Nanobody designs against EthD

The target is the ethyl tert-butyl ether degradation protein EthD from Microbacteriaceae. Its site combines helical surface with a short loop and a strand.

Target sequence: MNAGVPTGEVIIAFLNAVEGKEDEFNQWYTEQHLPEVVRLDGILAARRYALPAALRGHLPYSYATIYEIEGSAAEAMQRIHTAEYESHSDALDVSSMLMSPFEPFGVAVLPR

Starting nanobody sequence: QVQLQESGGGLVQAGGSLRLSCAASGTIDYIFASGWYRQAPGKEREFVAAIIVGGRTLYADSVKGRFTISRDNAKNTVYLQMNSLKPEDTAVYYCAVSLVLSFNEENYAYWGQGTQVTVSS

The two are predicted to dock like this:
């Protein structure tokens, strides 16, 4: 148990593409943006998820990203949004974006 | 556990300018978005502008080109510069902050008391 320094925190992001720019968004985010993000201090990994096609339009988000963090997810979220990146895109719909830190709650439960 | 203090409202003639300020205090380490909303008498509260950490902004169409939101991270203060004011900008202006990175109003957990802006013709 970590005394005052949580480990295994994550950031969960929920995202949409700008209407009509979904291919551009997905190509940029996967091939350019995330590779730059994972090189920032405290970012161990990032994995993208897409809402299954049958569910699109029934939830307010079509995509999610889970970032695995070393140390504070809140501090990592600051670094993600203040860093200078080589690549840029206007295909991310920032108006609907939601990102939040999450802390571990209990231990991992594995199948047996 | 975030307190917001707005200032800078008042009476101004049409065409004039005002700058609103919103200072945040308390447990401010998780403020990832700040915004301004306004409510005119008899109307629903409406979005004006927001800024997230890193500086990206969003504006309502009715204020684009006239209003500018900015943030001083050292002072934990967000500003709304309002230029070319019109009588229809008359409203109570509310500062709000979100502890998650979102522009969506429903994620704004803390709200100021509001400051009156009155634009006379």
């Amino acid at each position: 148990m970590n005394a005052g320094v949580p480990t295994g925190e994550v950031i969960i992001a929920f995202l949409n593409a700008v209407e009509g720019k979904e291919d551009e968004f997905n190509q940029w985010y996967t091939e350019q943006h995330l590779p730059e993000v994972v090189r920032l201090d405290g970012i161990l990994a990032a994995r993208r998820y897409a809402l299954p096609a049958a569910l699109r339009g029934h939830l307010p988000y079509s995509y999610a990203t889970i970032y695995e963090i070393e140390g504070s997810a809140a501090e990592a979220m600051q670094r993600i949004h203040t860093a200078e990146y080589e690549s840029h895109s206007d295909a991310l719909d920032v108006s609907s974006m939601l990102m939040s830190p999450f802390e571990p709650f209990g231990v991992a439960v594995l199948p047996r | 556990q975030v307190q917001l203090q707005e200032s800078g409202g008042g009476l101004v003639q049409a065409g004039g300018s005002l700058r609103l300020s919103c200072a945040a205090s308390g447990t401010i380490d998780y403020i990832f978005a700040s915004g301004w909303y306004r409510q005119a008498p008899g109307k629903e509260r409406e979005f004006v502008a927001a800024i997230i950490v890193g500086g990206r902004t969003l504006y309502a169409d009715s204020v684009k080109g006239r209003f500018t939101i900015s943030r001083d991270n050292a002072k934990n203060t967000v500003y709304l510069q309002m230029n070319s004011l019109k009588p229809e900008d008359t409203a109570v202006y509310y500062c709000a902050v979100s502890l998650v990175l979102s522009f969506n109003e429903e994620n704004y957990a803390y709200w100021g008391q509001g400051t009156q802006v009155t634009v006379s013709s």

The helical part includes EthD Ala74, Glu75, Met77, Gln78, His81, Thr82, Val94 and Ser95, while Met97 lies in the loop and Leu98, Met99 and Ser100 in the strand. Every structure and binding outcome here is predicted by computer, not measured. Numbering is sequential along each chain and follows no antibody scheme. Residues below belong to the nanobody unless assigned to EthD or the target. Each design is compared with the parent sequence, meaning the best one so far.

The first design, Arg56Tyr in CDR2, ranks better than the starting sequence and becomes the parent. Both side chains rest against EthD Val94. An aromatic ring probably gives this small hydrophobic residue a more suitable partner than a flexible, charged arginine does.

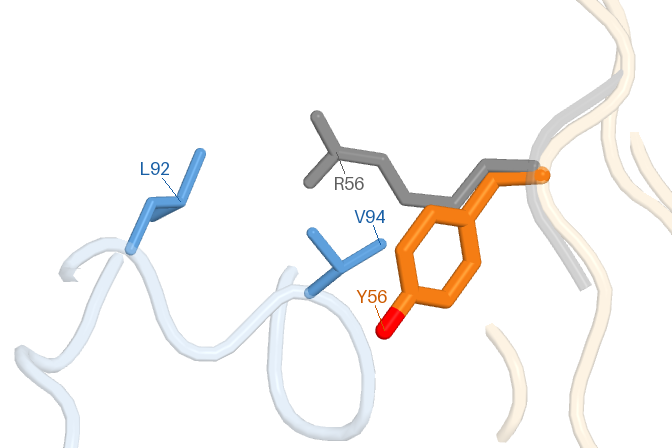
Arg56Tyr near EthD Leu92 and Val94, with the old side chain gray, the new one orange and target residues blue. The close-ups each come from a single predicted structure, whose polar contacts are dashed; the text follows the consensus of the predictions, so the two can differ.

Ile31Pro/Tyr56Arg/Val100Thr has far lower predicted affinity and is dropped. Pro31 in CDR1 loses a faint contact with EthD Gln78, and the more polar Thr100 in CDR3 keeps target Ser100 but loses target Leu98. Arg56 still meets EthD Val94 but undoes the previous gain, so the cost may be shared.

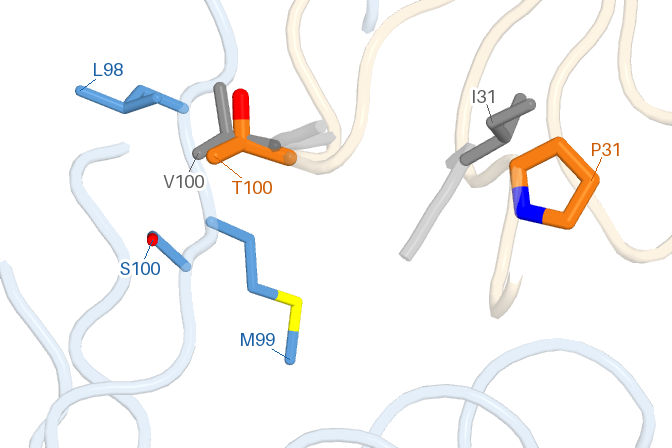
Val100Thr and Ile31Pro, shown with EthD Leu98, Met99 and Ser100.

Tyr30Phe/Phe32Met/Ser102Gly ranks far worse. In the parent sequence, Phe32 of CDR1 spans EthD Ala74, Met77 and Gln78, of which methionine retains only Met77. Phe30 stays against target Ala74, and position 102 still just grazes target Met97 and Leu98. Losing the ring at 32 is a plausible cause, though glycine could also loosen CDR3.

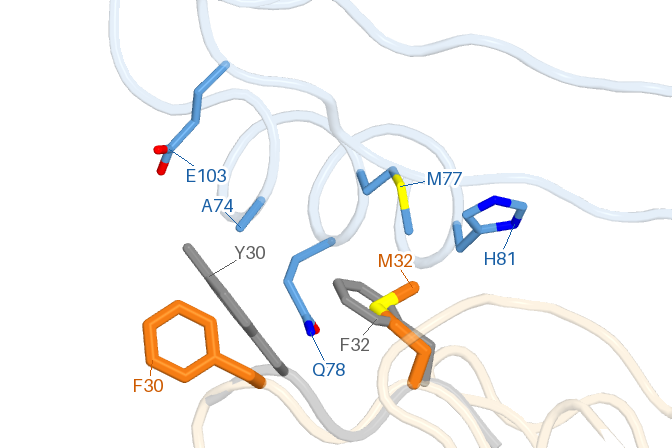
Phe32Met and Tyr30Phe, shown with EthD Ala74, Met77, Gln78 and His81.

With Ile52Pro alone, predicted affinity is far lower. Ile52 in CDR2 only brushes EthD Val94 and Met97, yet the proline design cannot be placed reliably on the target. Proline removes a backbone NH and restricts the chain, so it may distort the support for CDR2.

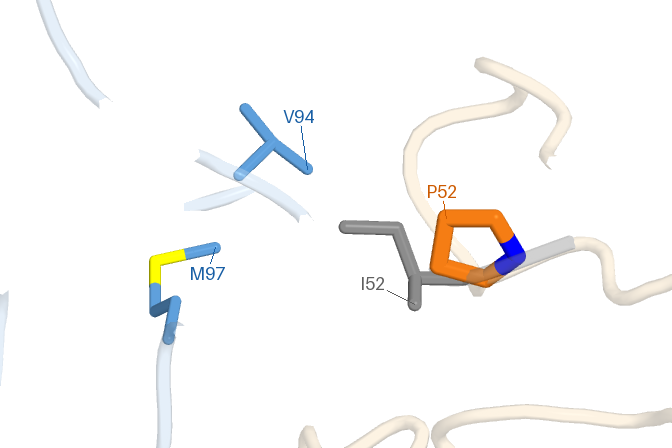
Ile52Pro near EthD Val94 and Met97.

The single swap Phe32Tyr ranks far worse. The ring still lies against EthD Met77 and Gln78, while packing with target Ala74 gives way to a hydrogen bond to that residue's backbone. The new bond may not repay the cost of stripping water from a hydroxyl and fitting it into a spot that suits plain phenylalanine.

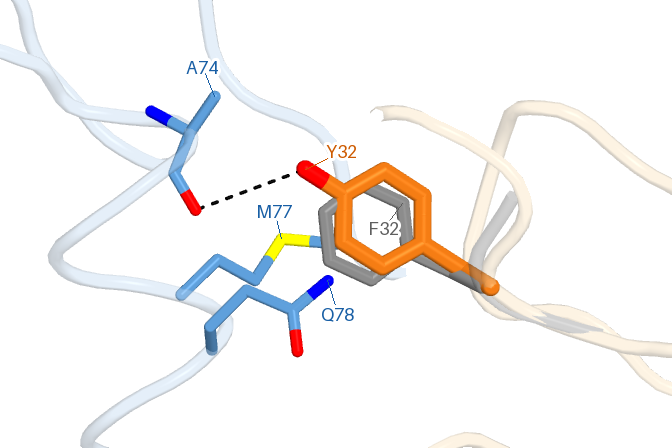
Phe32Tyr beside EthD Ala74, Met77 and Gln78.

Phe32Leu/Phe103His gives far lower predicted affinity. In the parent sequence, Phe32 covers EthD Ala74, Met77 and Gln78, and Phe103 in CDR3 covers target Val94 and Ser95. The swaps make one side chain smaller and the other more polar, but the resulting complex is too uncertain to show which matters more.

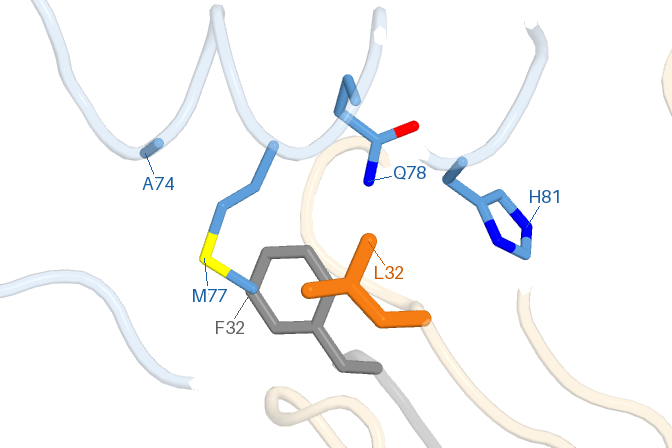
Phe32Leu, shown with EthD Ala74, Met77, Gln78 and His81.

Phe32Met/Tyr56Val also ranks far worse, and no dependable binding arrangement emerges. It removes both the ring over EthD Met77 and the ring against target Val94. Flexible methionine and short valine probably cannot supply the same broad surfaces. The parent sequence still carries only Arg56Tyr.

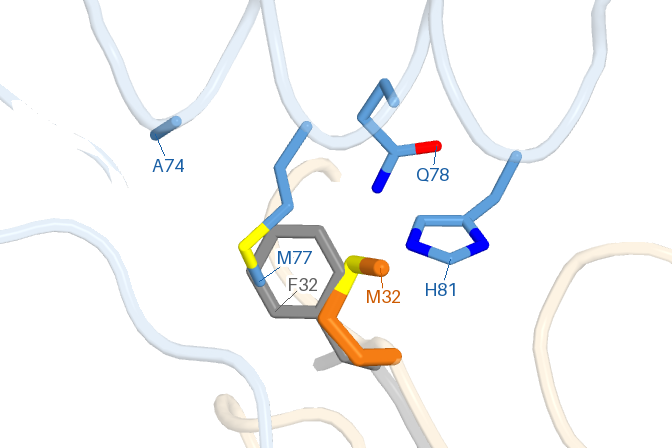
Phe32Met, shown with EthD Ala74, Met77, Gln78 and His81.

For Ser34Thr/Gly54Ser/Ser102Thr, predicted affinity is higher, and all three swaps are carried forward. Gly54 in CDR2 only skims EthD His81 and Thr82, whereas serine settles against that histidine. Tyr30 also gains contact with target Glu75. Thr34, like the serine before it, has no stable target partner, and Thr102 remains at the fringe of EthD Met97 and Leu98. Ser54 offers the most direct explanation, but this design does not isolate it.

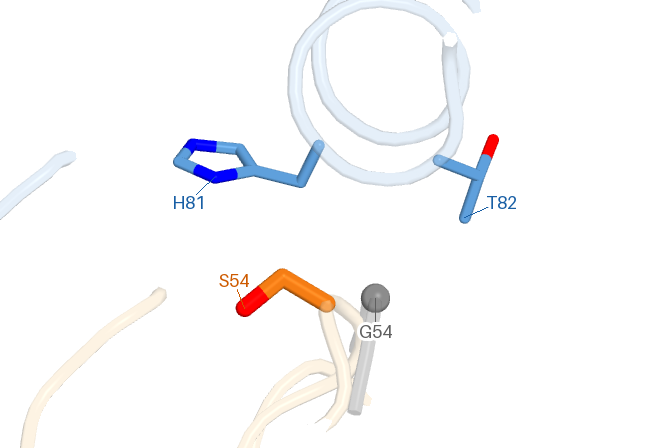
Gly54Ser beside EthD His81 and Thr82.

Asp29Asn/Tyr30Phe/Phe103Leu ranks worse than the new parent sequence. Position 29 has no lasting contact either way, Phe30 keeps EthD Ala74, Glu75 and Gln78, and Leu103 keeps target Val94 and Ser95. The design gives up a charge, a hydroxyl and a ring, but the unchanged contacts do not explain the decline.

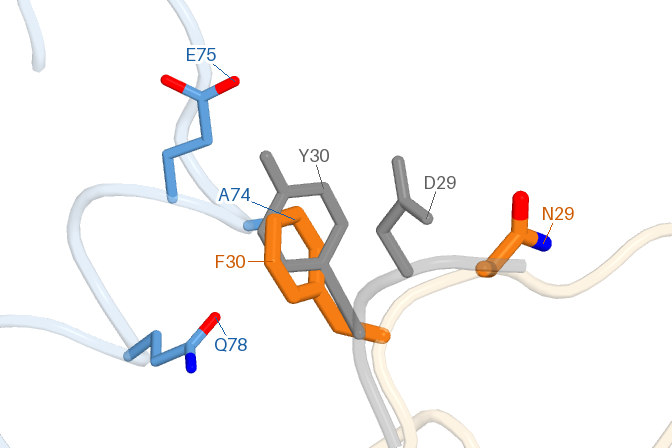
Tyr30Phe and Asp29Asn, shown with EthD Ala74, Glu75 and Gln78.

Val100Lys/Phe103Met has far lower predicted affinity, and its placement on the target is uncertain. Compact Val100, which sits against EthD Ser100, becomes long and charged, while the ring over target Val94 and Ser95 becomes a flexible chain. Either swap could upset the fit of CDR3.

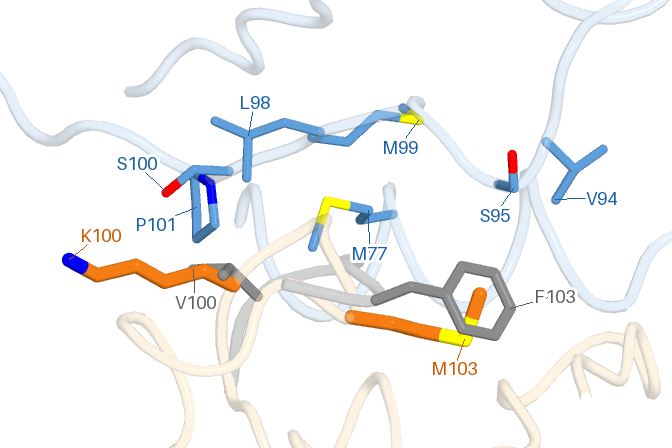
Phe103Met and Val100Lys laid onto the parent's pose, with EthD residues including Val94, Ser95, Leu98 and Ser100.

The pair Tyr56Leu/Leu99Asn ranks far worse. Leu56 still reaches EthD Val94, but Tyr30 loses target Glu75. Nanobody position 99 makes no consistent target contact with either side chain. Losing the ring at 56 may hurt, and a polar residue at 99 might disturb the nanobody's own packing.

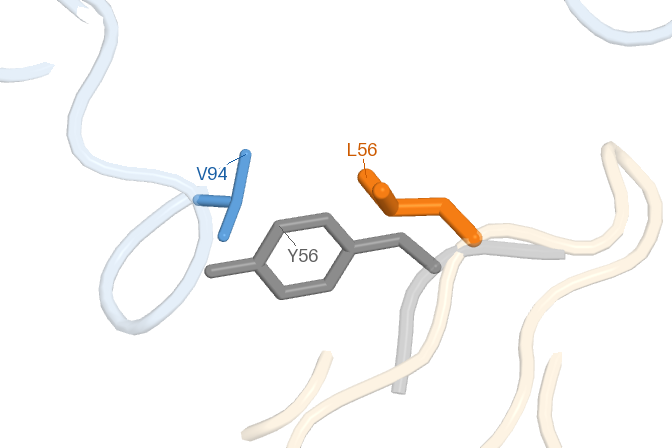
Tyr56Leu beside EthD Val94.

With Val53Pro/Leu99Ile/Leu101Gly, predicted affinity is far lower, and there is no trustworthy complex to inspect. In the parent sequence, Val53 and Leu101 both meet EthD His81. Leu101 also contacts target Met97 and forms a backbone-to-backbone hydrogen bond with target Met99. Glycine removes that side chain and may loosen the bonded backbone, although Pro53 and Ile99 could contribute too.

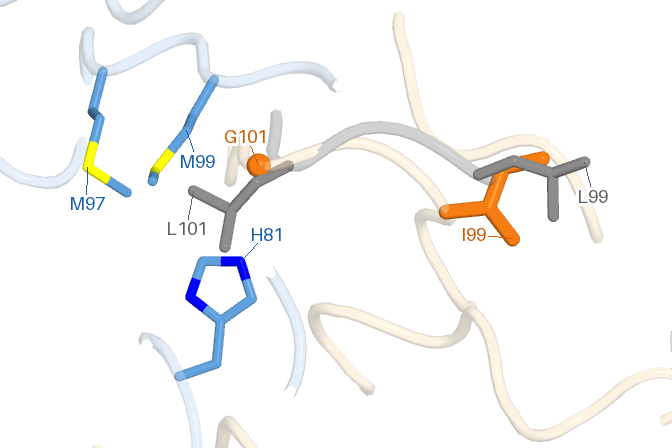
Leu101Gly and Leu99Ile, shown with EthD His81, Met97 and Met99.

Ser54Gly/Thr102Ser/Tyr108Phe ranks worse. Gly54 returns to glancing contact with EthD His81 and Thr82, and Tyr30 lets go of target Glu75. Position 102 stays marginal, and 108 has no steady partner on the target. Undoing two earlier swaps thus removes the contacts that arrived with them, which supports a role for Ser54 without proving it.

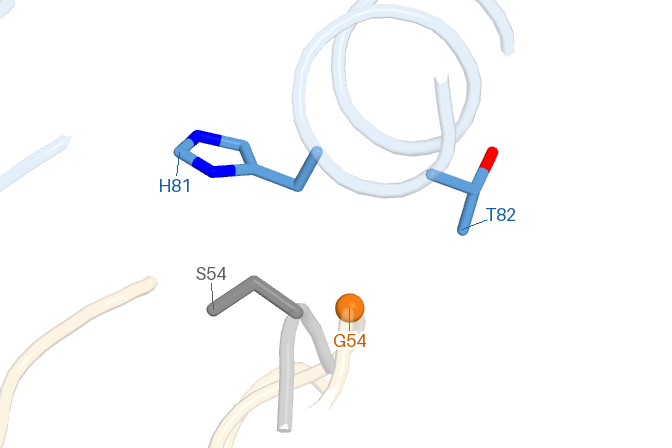
Ser54Gly beside EthD His81 and Thr82.

Asn107Leu/Tyr108Phe has higher predicted affinity and becomes the parent sequence. Asn107 in CDR3 hardly reaches EthD Leu98, whereas leucine nestles against it, pairing two hydrophobic side chains. Phe108 still makes no stable target contact and was also present in the previous, poorer design, so Leu107 is the likelier source of the gain.

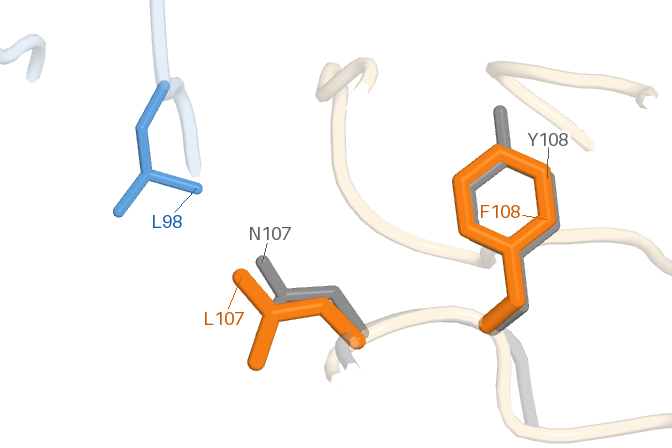
Asn107Leu and Tyr108Phe, shown with EthD Leu98.

On its own, Tyr56Ile ranks worse. Isoleucine keeps the contact with EthD Val94, so hydrophobic character alone seems insufficient. Tyrosine has now outranked both arginine and isoleucine in single swaps, suggesting that its broad ring, or possibly its hydroxyl, suits this spot.

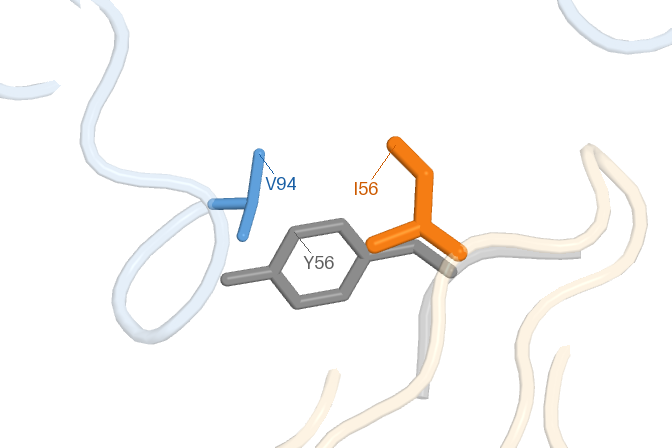
Tyr56Ile beside EthD Val94.

Ile52Leu/Ser54Pro gives far lower predicted affinity. Leu52 remains peripheral and Pro54 still meets EthD His81, but contacts shift elsewhere. Tyr56 gains target Met97 and Val100 gains target Leu98, while Tyr30 loses target Glu75 and Gln78 and Leu58 loses target Ser95. A reshaped CDR2 may tilt the nanobody into a poorer overall fit.

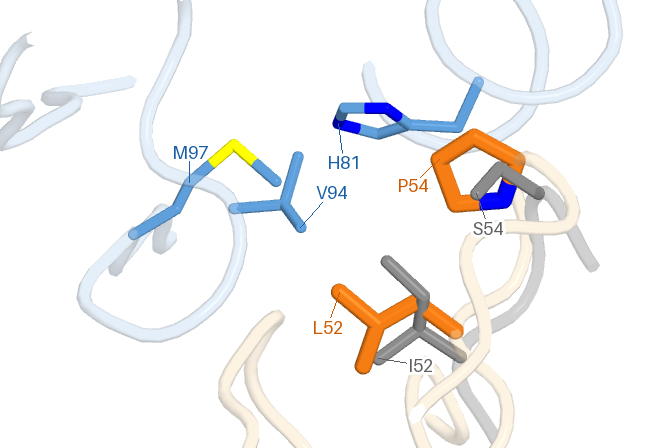
Ser54Pro and Ile52Leu, shown with EthD His81, Val94 and Met97.

The Leu107Arg design ranks far worse. Close packing against EthD Leu98 dwindles to a light touch, as might be expected of a charged side chain facing a hydrophobic one. This single swap strengthens the case that leucine at 107 is useful.

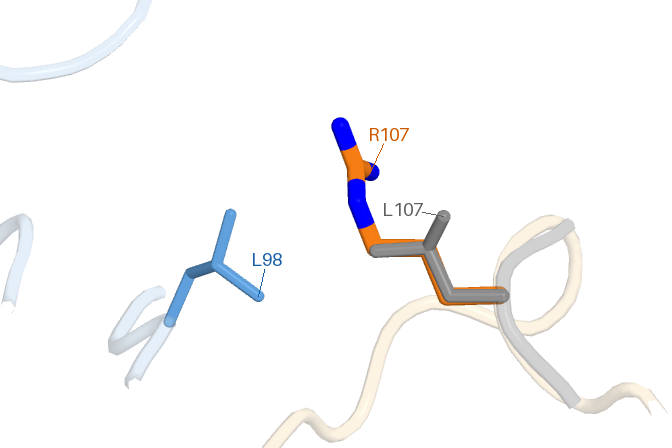
Leu107Arg beside EthD Leu98.

With Leu101Arg, predicted affinity is far lower. Arginine keeps the contacts with EthD His81, Met97 and Met99, preserves the backbone hydrogen bond and adds a hydrogen bond to that histidine. Meanwhile, Tyr30 loses target Glu75 and Gln78. Fitting a longer, charged side chain among methionines probably costs more than the extra bond returns.

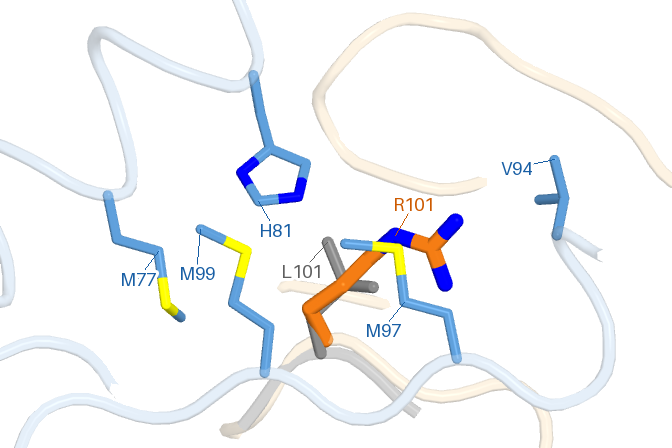
Leu101Arg among EthD Met77, His81, Val94, Met97 and Met99.

Phe32Leu/Tyr56Lys ranks far worse and yields no convincing placement. The parent's rings against EthD Met77 and Gln78 and against target Val94 are both gone. Their effects cannot be separated here, but the result agrees with earlier losses at both positions.

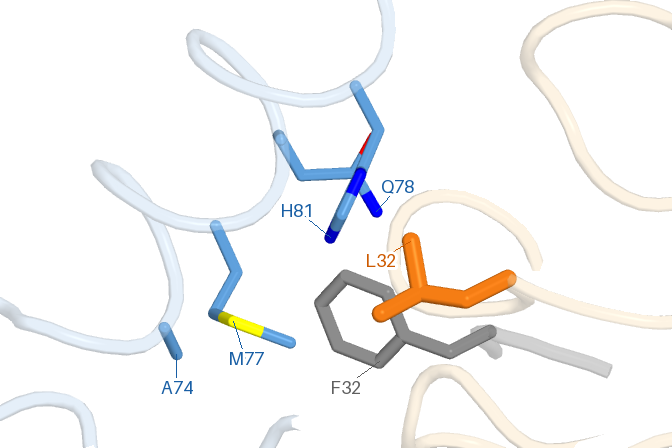
Phe32Leu near EthD Ala74, Met77, Gln78 and His81.

The best design overall carries Ser34Thr/Gly54Ser/Arg56Tyr/Ser102Thr/Asn107Leu/Tyr108Phe. It ranks far better than the starting sequence, and its interface is predicted with confidence.

Final nanobody sequence: QVQLQESGGGLVQAGGSLRLSCAASGTIDYIFATGWYRQAPGKEREFVAAIIVSGYTLYADSVKGRFTISRDNAKNTVYLQMNSLKPEDTAVYYCAVSLVLTFNEELFAYWGQGTQVTVSS

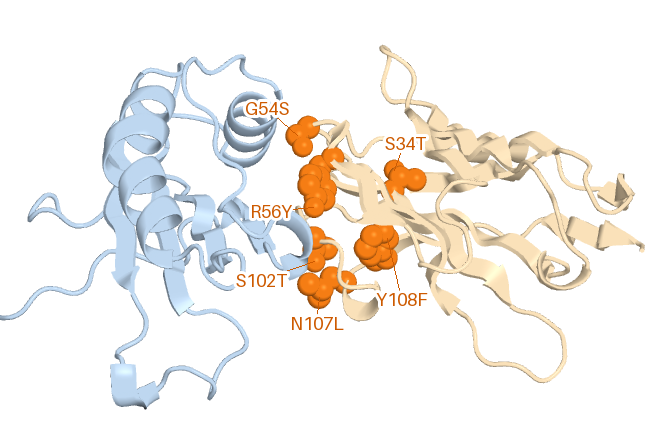
The final complex, with EthD pale blue, the nanobody pale orange and side chains that differ from the start as orange spheres.

Against EthD, the predictions favor an uncharged binding face of aromatic and aliphatic side chains. In CDR1, Tyr30 covers target Ala74, Glu75 and Gln78, and Phe32 covers target Met77 and Gln78. Every design that replaces Phe32 ranks far worse, even with tyrosine. In CDR2, the favored arrangement puts Val53 and a small serine at 54 against EthD His81, tyrosine at 56 against target Val94, and Leu58 against target Ser95.

In CDR3, the predictions favor leucine at 101, lying among EthD His81, Met97 and Met99 with its backbone bonded to the strand, and leucine at 107 against target Leu98. Compact Val100 by target Ser100 and aromatic Phe103 over target Val94 and Ser95 also appear worth keeping, though they are only changed in combination with other swaps.

The predictions disfavor arginine at 101 or 107, loss of the rings at 32 and 56, and proline at 52, with less direct evidence against proline at 31, 53 and 54. An added hydrogen bond is not enough to justify a swap here, since at both 32 and 101 the nonpolar side chain has far higher predicted affinity than the polar one that makes the bond.